# Editing a minibinder against an actinomycete alpha/beta hydrolase

The target is an alpha/beta hydrolase from Actinomycetes.

Target sequence: MVLVHGTRTSSVIWRRQVEALERSGHPTVALDLPGHGLRAHERFSLVGALAAIDDAVDSCPEPPLLVGLSLGGYTSLAYARQHGEKVAGVVLAGCSTEIKGKPLRAYRRASGMVTRALRMGGPDWHVVTDMLTELAGYSPLADLRRTAVPVWLVNGRRDPLRLDERRYLDARPGTRLTVVPNAGHDVNSHAPVAFNRILLDALHELRNRGGLAIA

Starting binder: MIEKFKFDEDEDSEEYLRKFLKGDKSEAAKRFLERAKKLFDKGYKAVEVEKEPVNSEDDDDDDDPSVLLTVILVKDGKVITLSYRLVSEDELKR

Folding the sequences together gives this model.
């Protein structure tokens, strides 16, 4: 299983998942995206994000399940679309917005104000602006229509960013939606027991399809 | 509490990690070392090893508490974290 964190966080957000999955005998690999965690000195880029995911995927002896939260969801979906033969499936957590065509100027300005109000790492918090710039033309809906691997969509009921959830389901029929009660955007930390169960169920389904078998 | 072990820049971190897990013959340890080897072959180096007790949800006796081993690997600014749950004697019977 490869774990891809969200904006302004790092691989450490997956601690509750790592513990539960490793206890159940499911290996985990986490990474830091450019501009995040131990890579906070770098600028974020989509090319750099895909390269980081590719190294993590290549470290796996068999095609892994990709699990991405928010930004990690968008970058994981883009990866799975481009390299579907290298992954067994993708879980999109807190990842339900069609980015292409949104009014990014207002969003970018608002996120800059939030970043300054929140005392988040390093002196220059450009990562949200970089993310929005790099993803400005990105269409998760287009990638969903073309992705050959199984897709799970996992959203907290109180997540205000569930703007295009219905459109995600319409774009890829057979996508499994789970809405987690009592959870917001950070569903993996808000409801870790429920989230961990969803991941284990996805792995079990993939084993029944023979997608995780060691060749 | 998390315990951290950092490697010096001239240490052979791949050899150290192999020696660190040499006594562990489990399939989980073998798979972990295979994942690590693929990253070492790509030019990654382990820079830090962290140990964390993970007996948080079970207040049983402290006999054989589980330890989560976390290895932080770096290459040209890229960062990947591998995890390995150290196998207790009870779990070797599985």
């Amino acid at each position: 299983m490869v774990l891809v964190h969200g904006t302004r966080t790092s691989s450490v957000i997956w601690r509750r998942q790592v513990e539960a999955l490793e206890r159940s005998g499911h290996p985990t690999v986490a990474l830091d995206l450019p501009g995040h965690g131990l890579r906070a000195h770098e600028r974020f880029s989509l090319v750099g994000a895909l390269a980081a995911i590719d190294d993590a995927v290549d470290s796996c002896p068999e095609p892994p399940l990709l699990v991405g939260l928010s930004l990690g969801g968008y970058t994981s979906l883009a990866y799975a679309r481009q390299h579907g033969e290298k992954v067994a499936g993708v879980v999109l957590a807190g990842c339900s917005t069609e980015i292409k065509g949104k009014p990014l100027r207002a969003y970018r300005r608002a996120s800059g104000m939030v970043t300054r109000a929140l005392r988040m790492g390093g002196p220059d918090w450009h990562v949200v602006t970089d993310m929005l710039t790099e993803l400005a033309g990105y269409s998760p809906l287009a990638d969903l229509r073309r992705t050959a691997v199984p897709v799970w969509l996992v959203n907290g009921r109180r997540d205000p960013l569930r703007l295009d959830e219905r459109r995600y389901l319409d774009a890829r029929p057979g996508t499994r939606l789970t809405v987690v009660p009592n959870a917001g955007h950070d569903v993996n930390s808000h409801a870790p027991v429920a989230f961990n169960r969803i991941l284990l169920d996805a792995l079990h389904e993939l084993r029944n399809r023979g997608g995780l078998a060691i060749a | 509490m998390i315990e951290k072990f950092k490697f010096d820049e001239d240490e052979d971190s791949e050899e150290y990690l192999r020696k660190f897990l040499k006594g562990d013959k489990s399939e989980a340890a073998k798979r972990f070392l295979e994942r690590a080897k693929k990253l070492f072959d790509k030019g990654y180096k382990a820079v830090e090893v962290e140990k964390e007790p993970v007996n948080s949800e079970d207040d049983d006796d402290d006999d054989d508490p589980s330890v989560l081993l976390t290895v932080i690997l770096v290459k040209d600014g890229k960062v990947i974290t591998l995890s390995y749950r150290l196998v207790s004697e009870d779990e070797l019977k599985r």

Every structure here is a computer model, and every effect on binding is predicted from such models rather than measured.

## Trial 1: V79N

V79N is computed to be unfavorable. In the binder's fourth strand, valine forms a backbone hydrogen bond with target D32 and rests against D32, L38 and R39. Asparagine still hydrogen-bonds to D32, but the backbone pairing and R39 contact disappear, as does binder G77's bond to R39. A polar amide seems a poor substitute for valine's compact hydrocarbon.

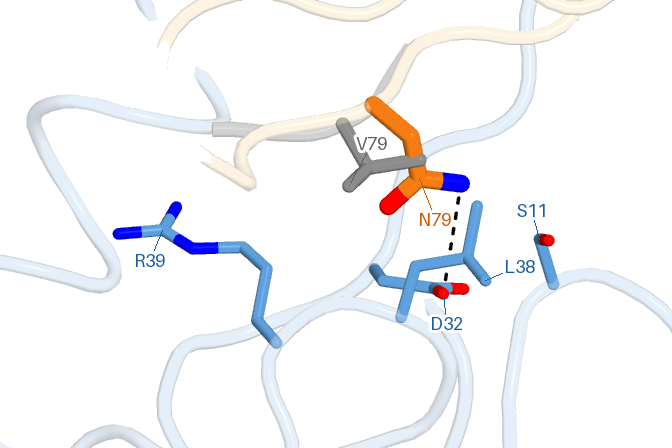
V79N beside target D32, L38 and R39, with the old side chain gray, the new one orange and target residues blue. Each close-up shows one of several predicted models, with close polar atoms joined by dashes; the description keeps to bonds found in a majority of the models.

## Trial 2: I80F

With I80F, predicted binding is much weaker. Isoleucine, in the same strand, lies against the target's helical D55 and A56. With phenylalanine, the binder cannot be placed reliably, perhaps because the rigid ring does not fit there.

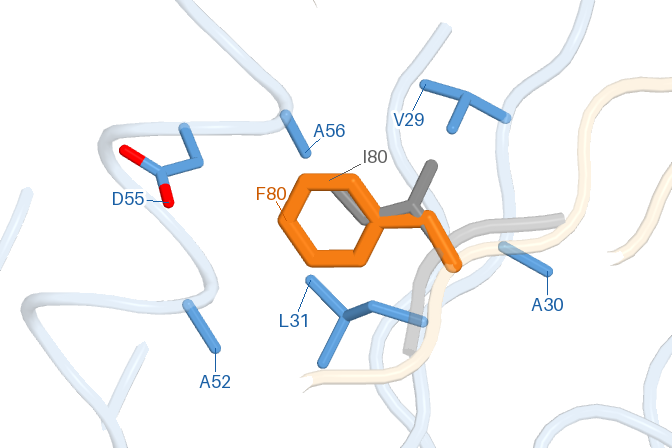
I80F with target V29, D55 and A56.

## Trial 3: K38I

K38I is expected to hurt. From the binder's second helix, lysine touches target S59 and hydrogen-bonds to the backbone of C60. Isoleucine keeps the S59 contact, but its side chain cannot donate that bond. Binder S83 also loses touch with target E22.

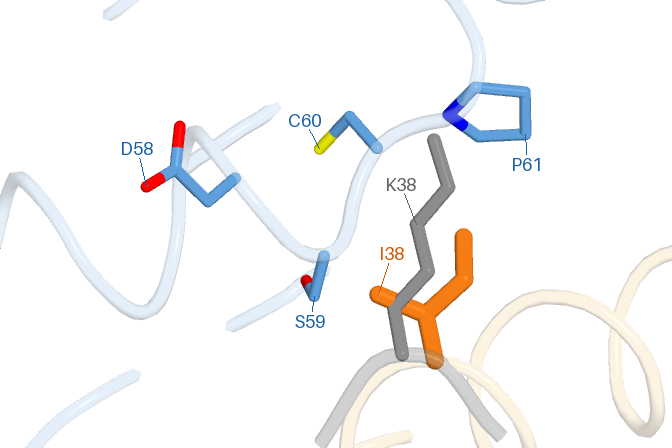
K38I near target S59 and C60.

## Trial 4: L68K and R94V

L68K with R94V scores far below the parent sequence. L68, in the binder's third strand, sits against target V18 and E22, while terminal R94 has no lasting contact. The edited complex is too uncertain to read. A charge beside hydrophobic V18 is a plausible cause, but the edits are not tested separately.

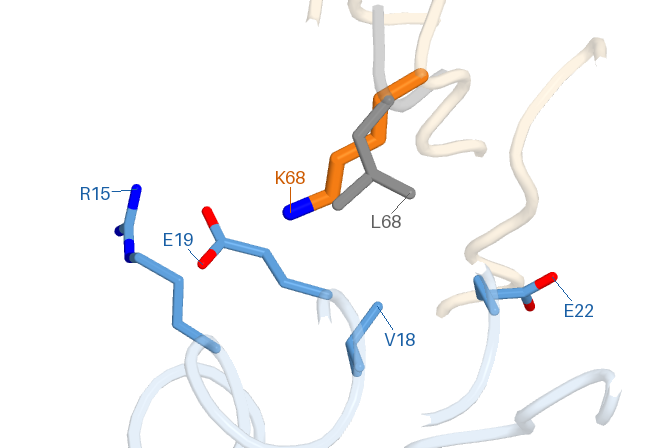
L68K with target V18 and E22.

## Trial 5: I72K

I72K is computed to be strongly unfavorable. This third-strand isoleucine makes a hydrophobic contact with L38 in a target loop. Lysine leaves the binder without a dependable placement, suggesting that the spot needs a nonpolar side chain.

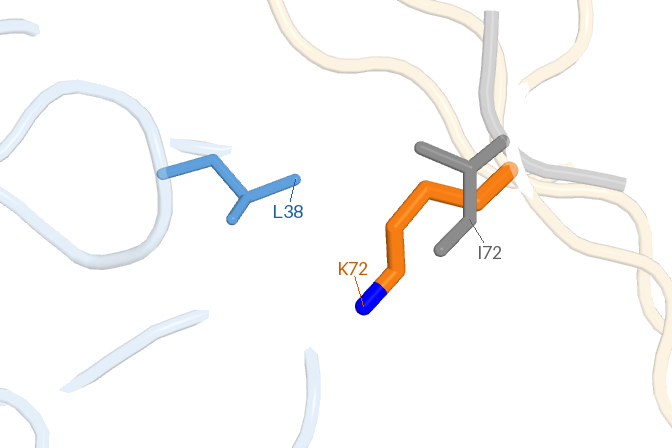
I72K beside target L38.

## Trial 6: V54F and E57P

Predicted binding is weaker with V54F and E57P, both in a binder loop. Phenylalanine keeps valine's contact with target E19 and adds contact and a backbone hydrogen bond with R23. Neither residue at position 57 engages the target consistently. The added contacts do not explain the decline, and either edit could be responsible.

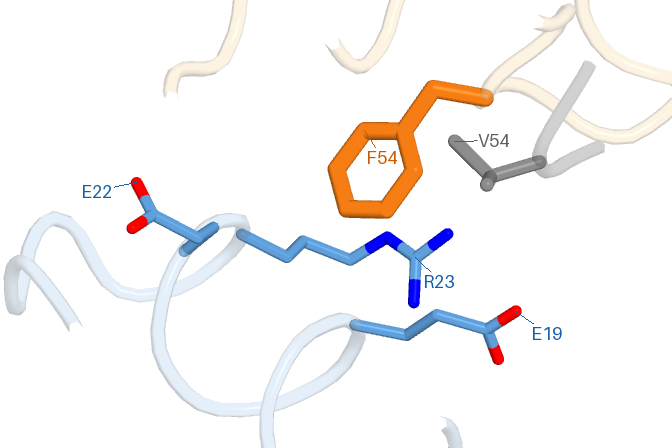
V54F near target E19 and R23.

## Trial 7: A28R

A28R is expected to help. Neither alanine nor arginine at this second-helix position holds a lasting target contact here, so contacts do not explain the gain. Arginine's positive charge might complement nearby acidic residues. The edit joins the parent sequence.

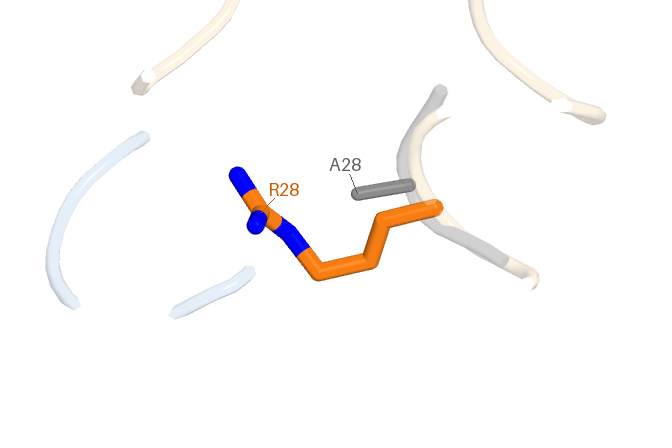
A28R, with no target residue close enough to be drawn.

## Trial 8: E57Q and I80A

E57Q with I80A scores far below the parent sequence, and the model finds no reliable arrangement. The binder's loop residue E57 only grazes target R23, whereas I80 lies against D55 and A56. Alanine probably leaves a gap there. Together with I80F, this suggests a narrow size preference, although E57Q may contribute.

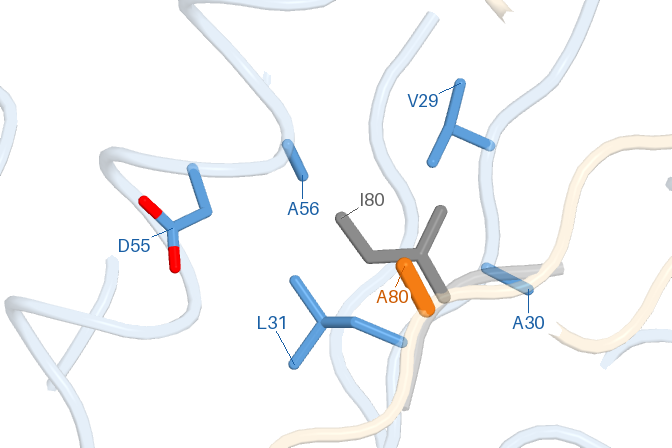
I80A with target V29, D55 and A56.

## Trial 9: V79L

V79L is computed to be unfavorable. Leucine preserves the backbone bond to target D32 and the contacts with D32 and L38 but, like asparagine, loses R39. Hydrophobicity alone therefore seems insufficient. Valine branches next to the backbone, a shape that suits strands and may fit this site better.

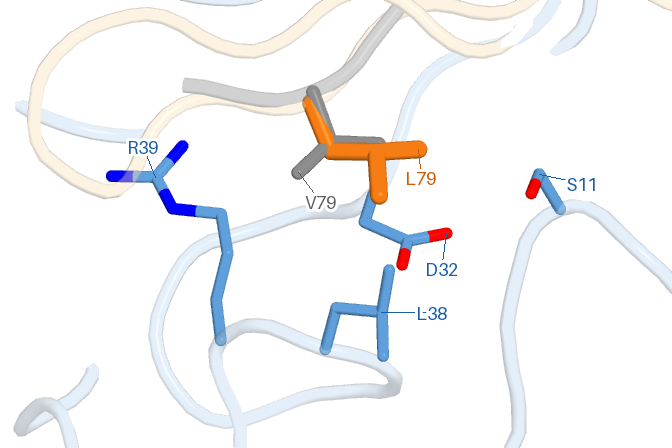
V79L beside target D32, L38 and R39.

## Trial 10: L39H and S56Y

With L39H and S56Y, predicted binding is much weaker. The binder's helical L39 leans on target S59, while its loop residue S56 has no persistent partner. The pair leaves the binder's position uncertain. Polar histidine may fit poorly where leucine sat, but tyrosine's effect cannot be separated out.

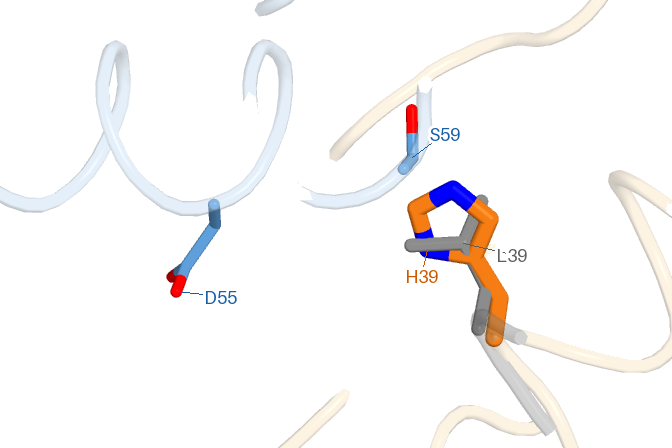
L39H near target D55 and S59.

## Trial 11: K42Y and V54H

K42Y with V54H is expected to hurt. From the binder's second helix, K42 forms salt bridges with target D55 and D58; tyrosine merely touches D58. Histidine trades valine's contact with target E19 for a hydrogen bond to R23. Losing the charge pairs is the likelier cause, though neither edit is isolated.

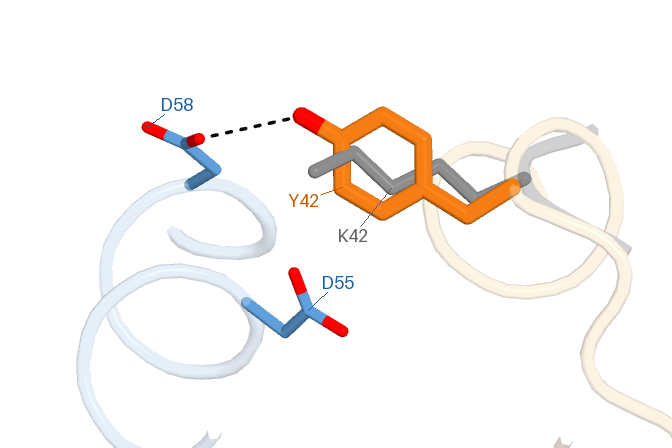
K42Y facing target D55 and D58.

## Trial 12: L68M

L68M scores about level with the parent sequence and is not kept. Methionine retains leucine's contact with target E22 but loses V18, and binder R85 also loses contact with E22. The site apparently tolerates another nonpolar side chain of similar size, even without touching V18.

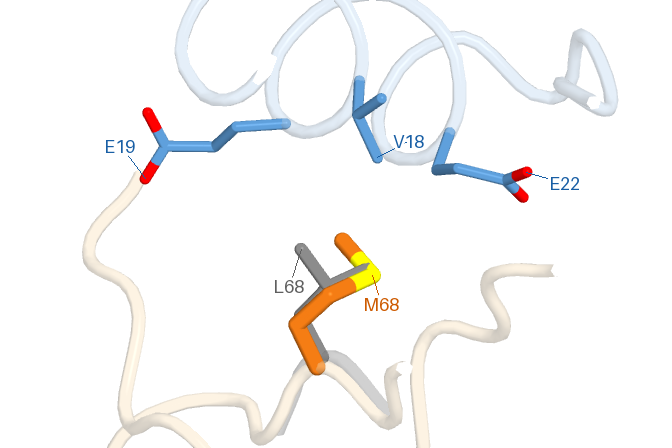
L68M with target V18 and E22.

## Trial 13: R85F

R85F is computed to be favorable. Both side chains reach from the binder's fourth strand to target E22 and R23. Arginine brings a positive charge near R23, so phenylalanine may relieve repulsion while covering the same surface. The parent sequence now carries A28R and R85F.

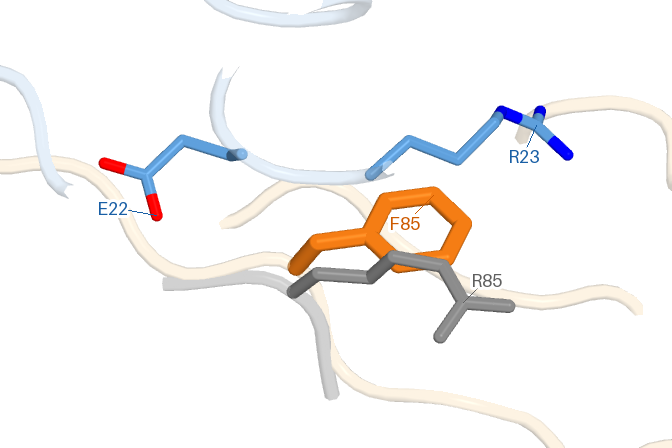
R85F beside target E22 and R23.

## Trial 14: V54I and N55P

V54I with N55P leaves predicted binding essentially unchanged. In this binder loop, isoleucine touches target E19 as valine does, and proline brushes R23 where asparagine has no regular contact. These modest differences fit the neutral result, and neither edit is kept.

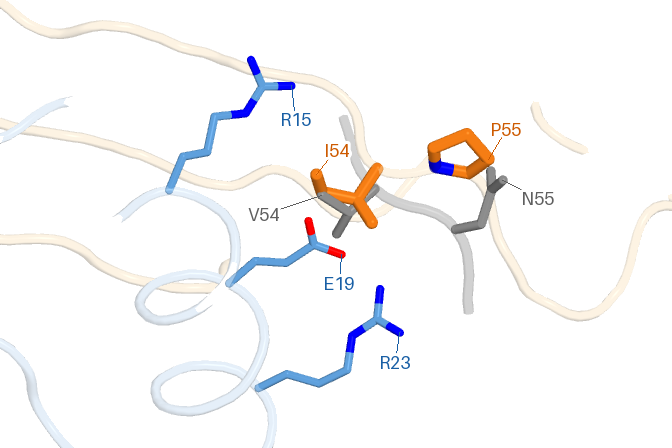
V54I and N55P near target E19 and R23.

## Trial 15: K38N and Y84P

K38N with Y84P is expected to hurt considerably. Asparagine replaces lysine's contact against target S59 with hydrogen bonds to the D58 and S59 backbone. Position 84 only skims target E22 either way. Binder S83 gains contact with target V18, but binder R35 loses P61, K42 loses its D55 salt bridge, and Y44 no longer rests against D55. Proline lacks a backbone amide hydrogen and may distort the fourth strand, while the shorter asparagine may shift the helix; either could contribute.

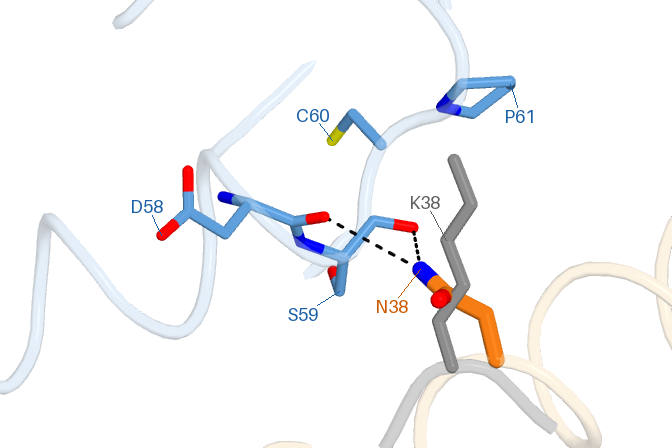
K38N with target D58, S59 and C60.

## Trial 16: R35M and K78I

With R35M and K78I, predicted binding is stronger. In the second helix, methionine keeps arginine's contacts with target P27 and P61, offering their rings a nonpolar partner. In the fourth strand, isoleucine exchanges lysine's salt bridge to target D55 for contact with A52. Binder K42 also settles against target D58. Better hydrophobic matching may explain the gain, which belongs to the pair. Both edits are kept.

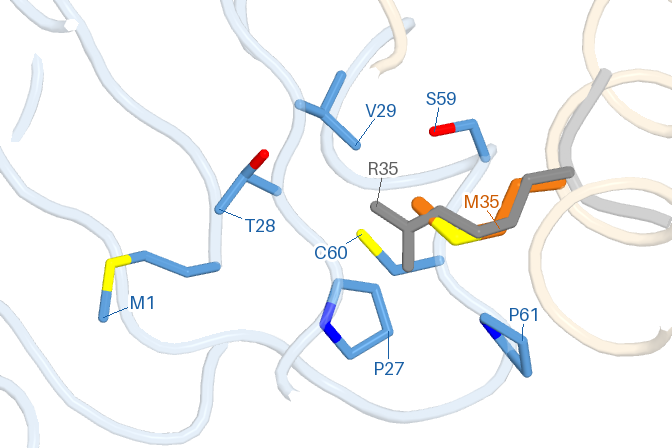
R35M near target P27 and P61.

## What the target wants from a binder

The best design carries A28R, R35M, K78I and R85F, and scores far above the starting binder, with a confidently modelled interface.

Final binder: MIEKFKFDEDEDSEEYLRKFLKGDKSERAKRFLEMAKKLFDKGYKAVEVEKEPVNSEDDDDDDDPSVLLTVILVKDGIVITLSYFLVSEDELKR

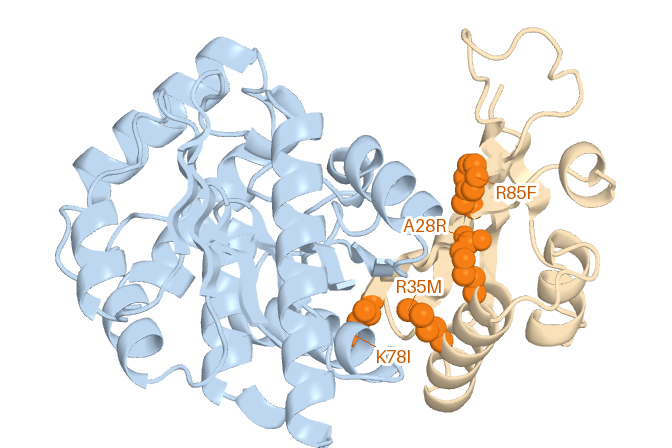
The final complex, with the target pale blue, the binder pale orange and the changed side chains as orange spheres.

The predictions favor a binder strand whose backbone pairs with the target, V79 with target D32 and T81 with target A30. Around this pairing, they favor closely fitting nonpolar side chains: binder V79 and I72 against target L38, I80 against D55 and A56, and leucine or methionine at binder position 68. Binder F85 suits target E22 and R23, while M35 by the target's prolines and I78 by A52 are favored as a pair.

Along the binder's second helix, the models favor keeping K38 for the target's C60 backbone, L39 against S59, and K42 for acidic D55 and D58. In the final model, binder R28 also hydrogen-bonds to the backbone of target E22 and touches G25, which may account for its benefit.

The predictions argue against lysine at binder position 72 and against departing from V79 or I80. Paired edits also caution, less firmly, against lysine at 68, histidine at 39 and proline at 84. Extra contacts from the loop around binder position 54 bring no computed gain in the combinations tried.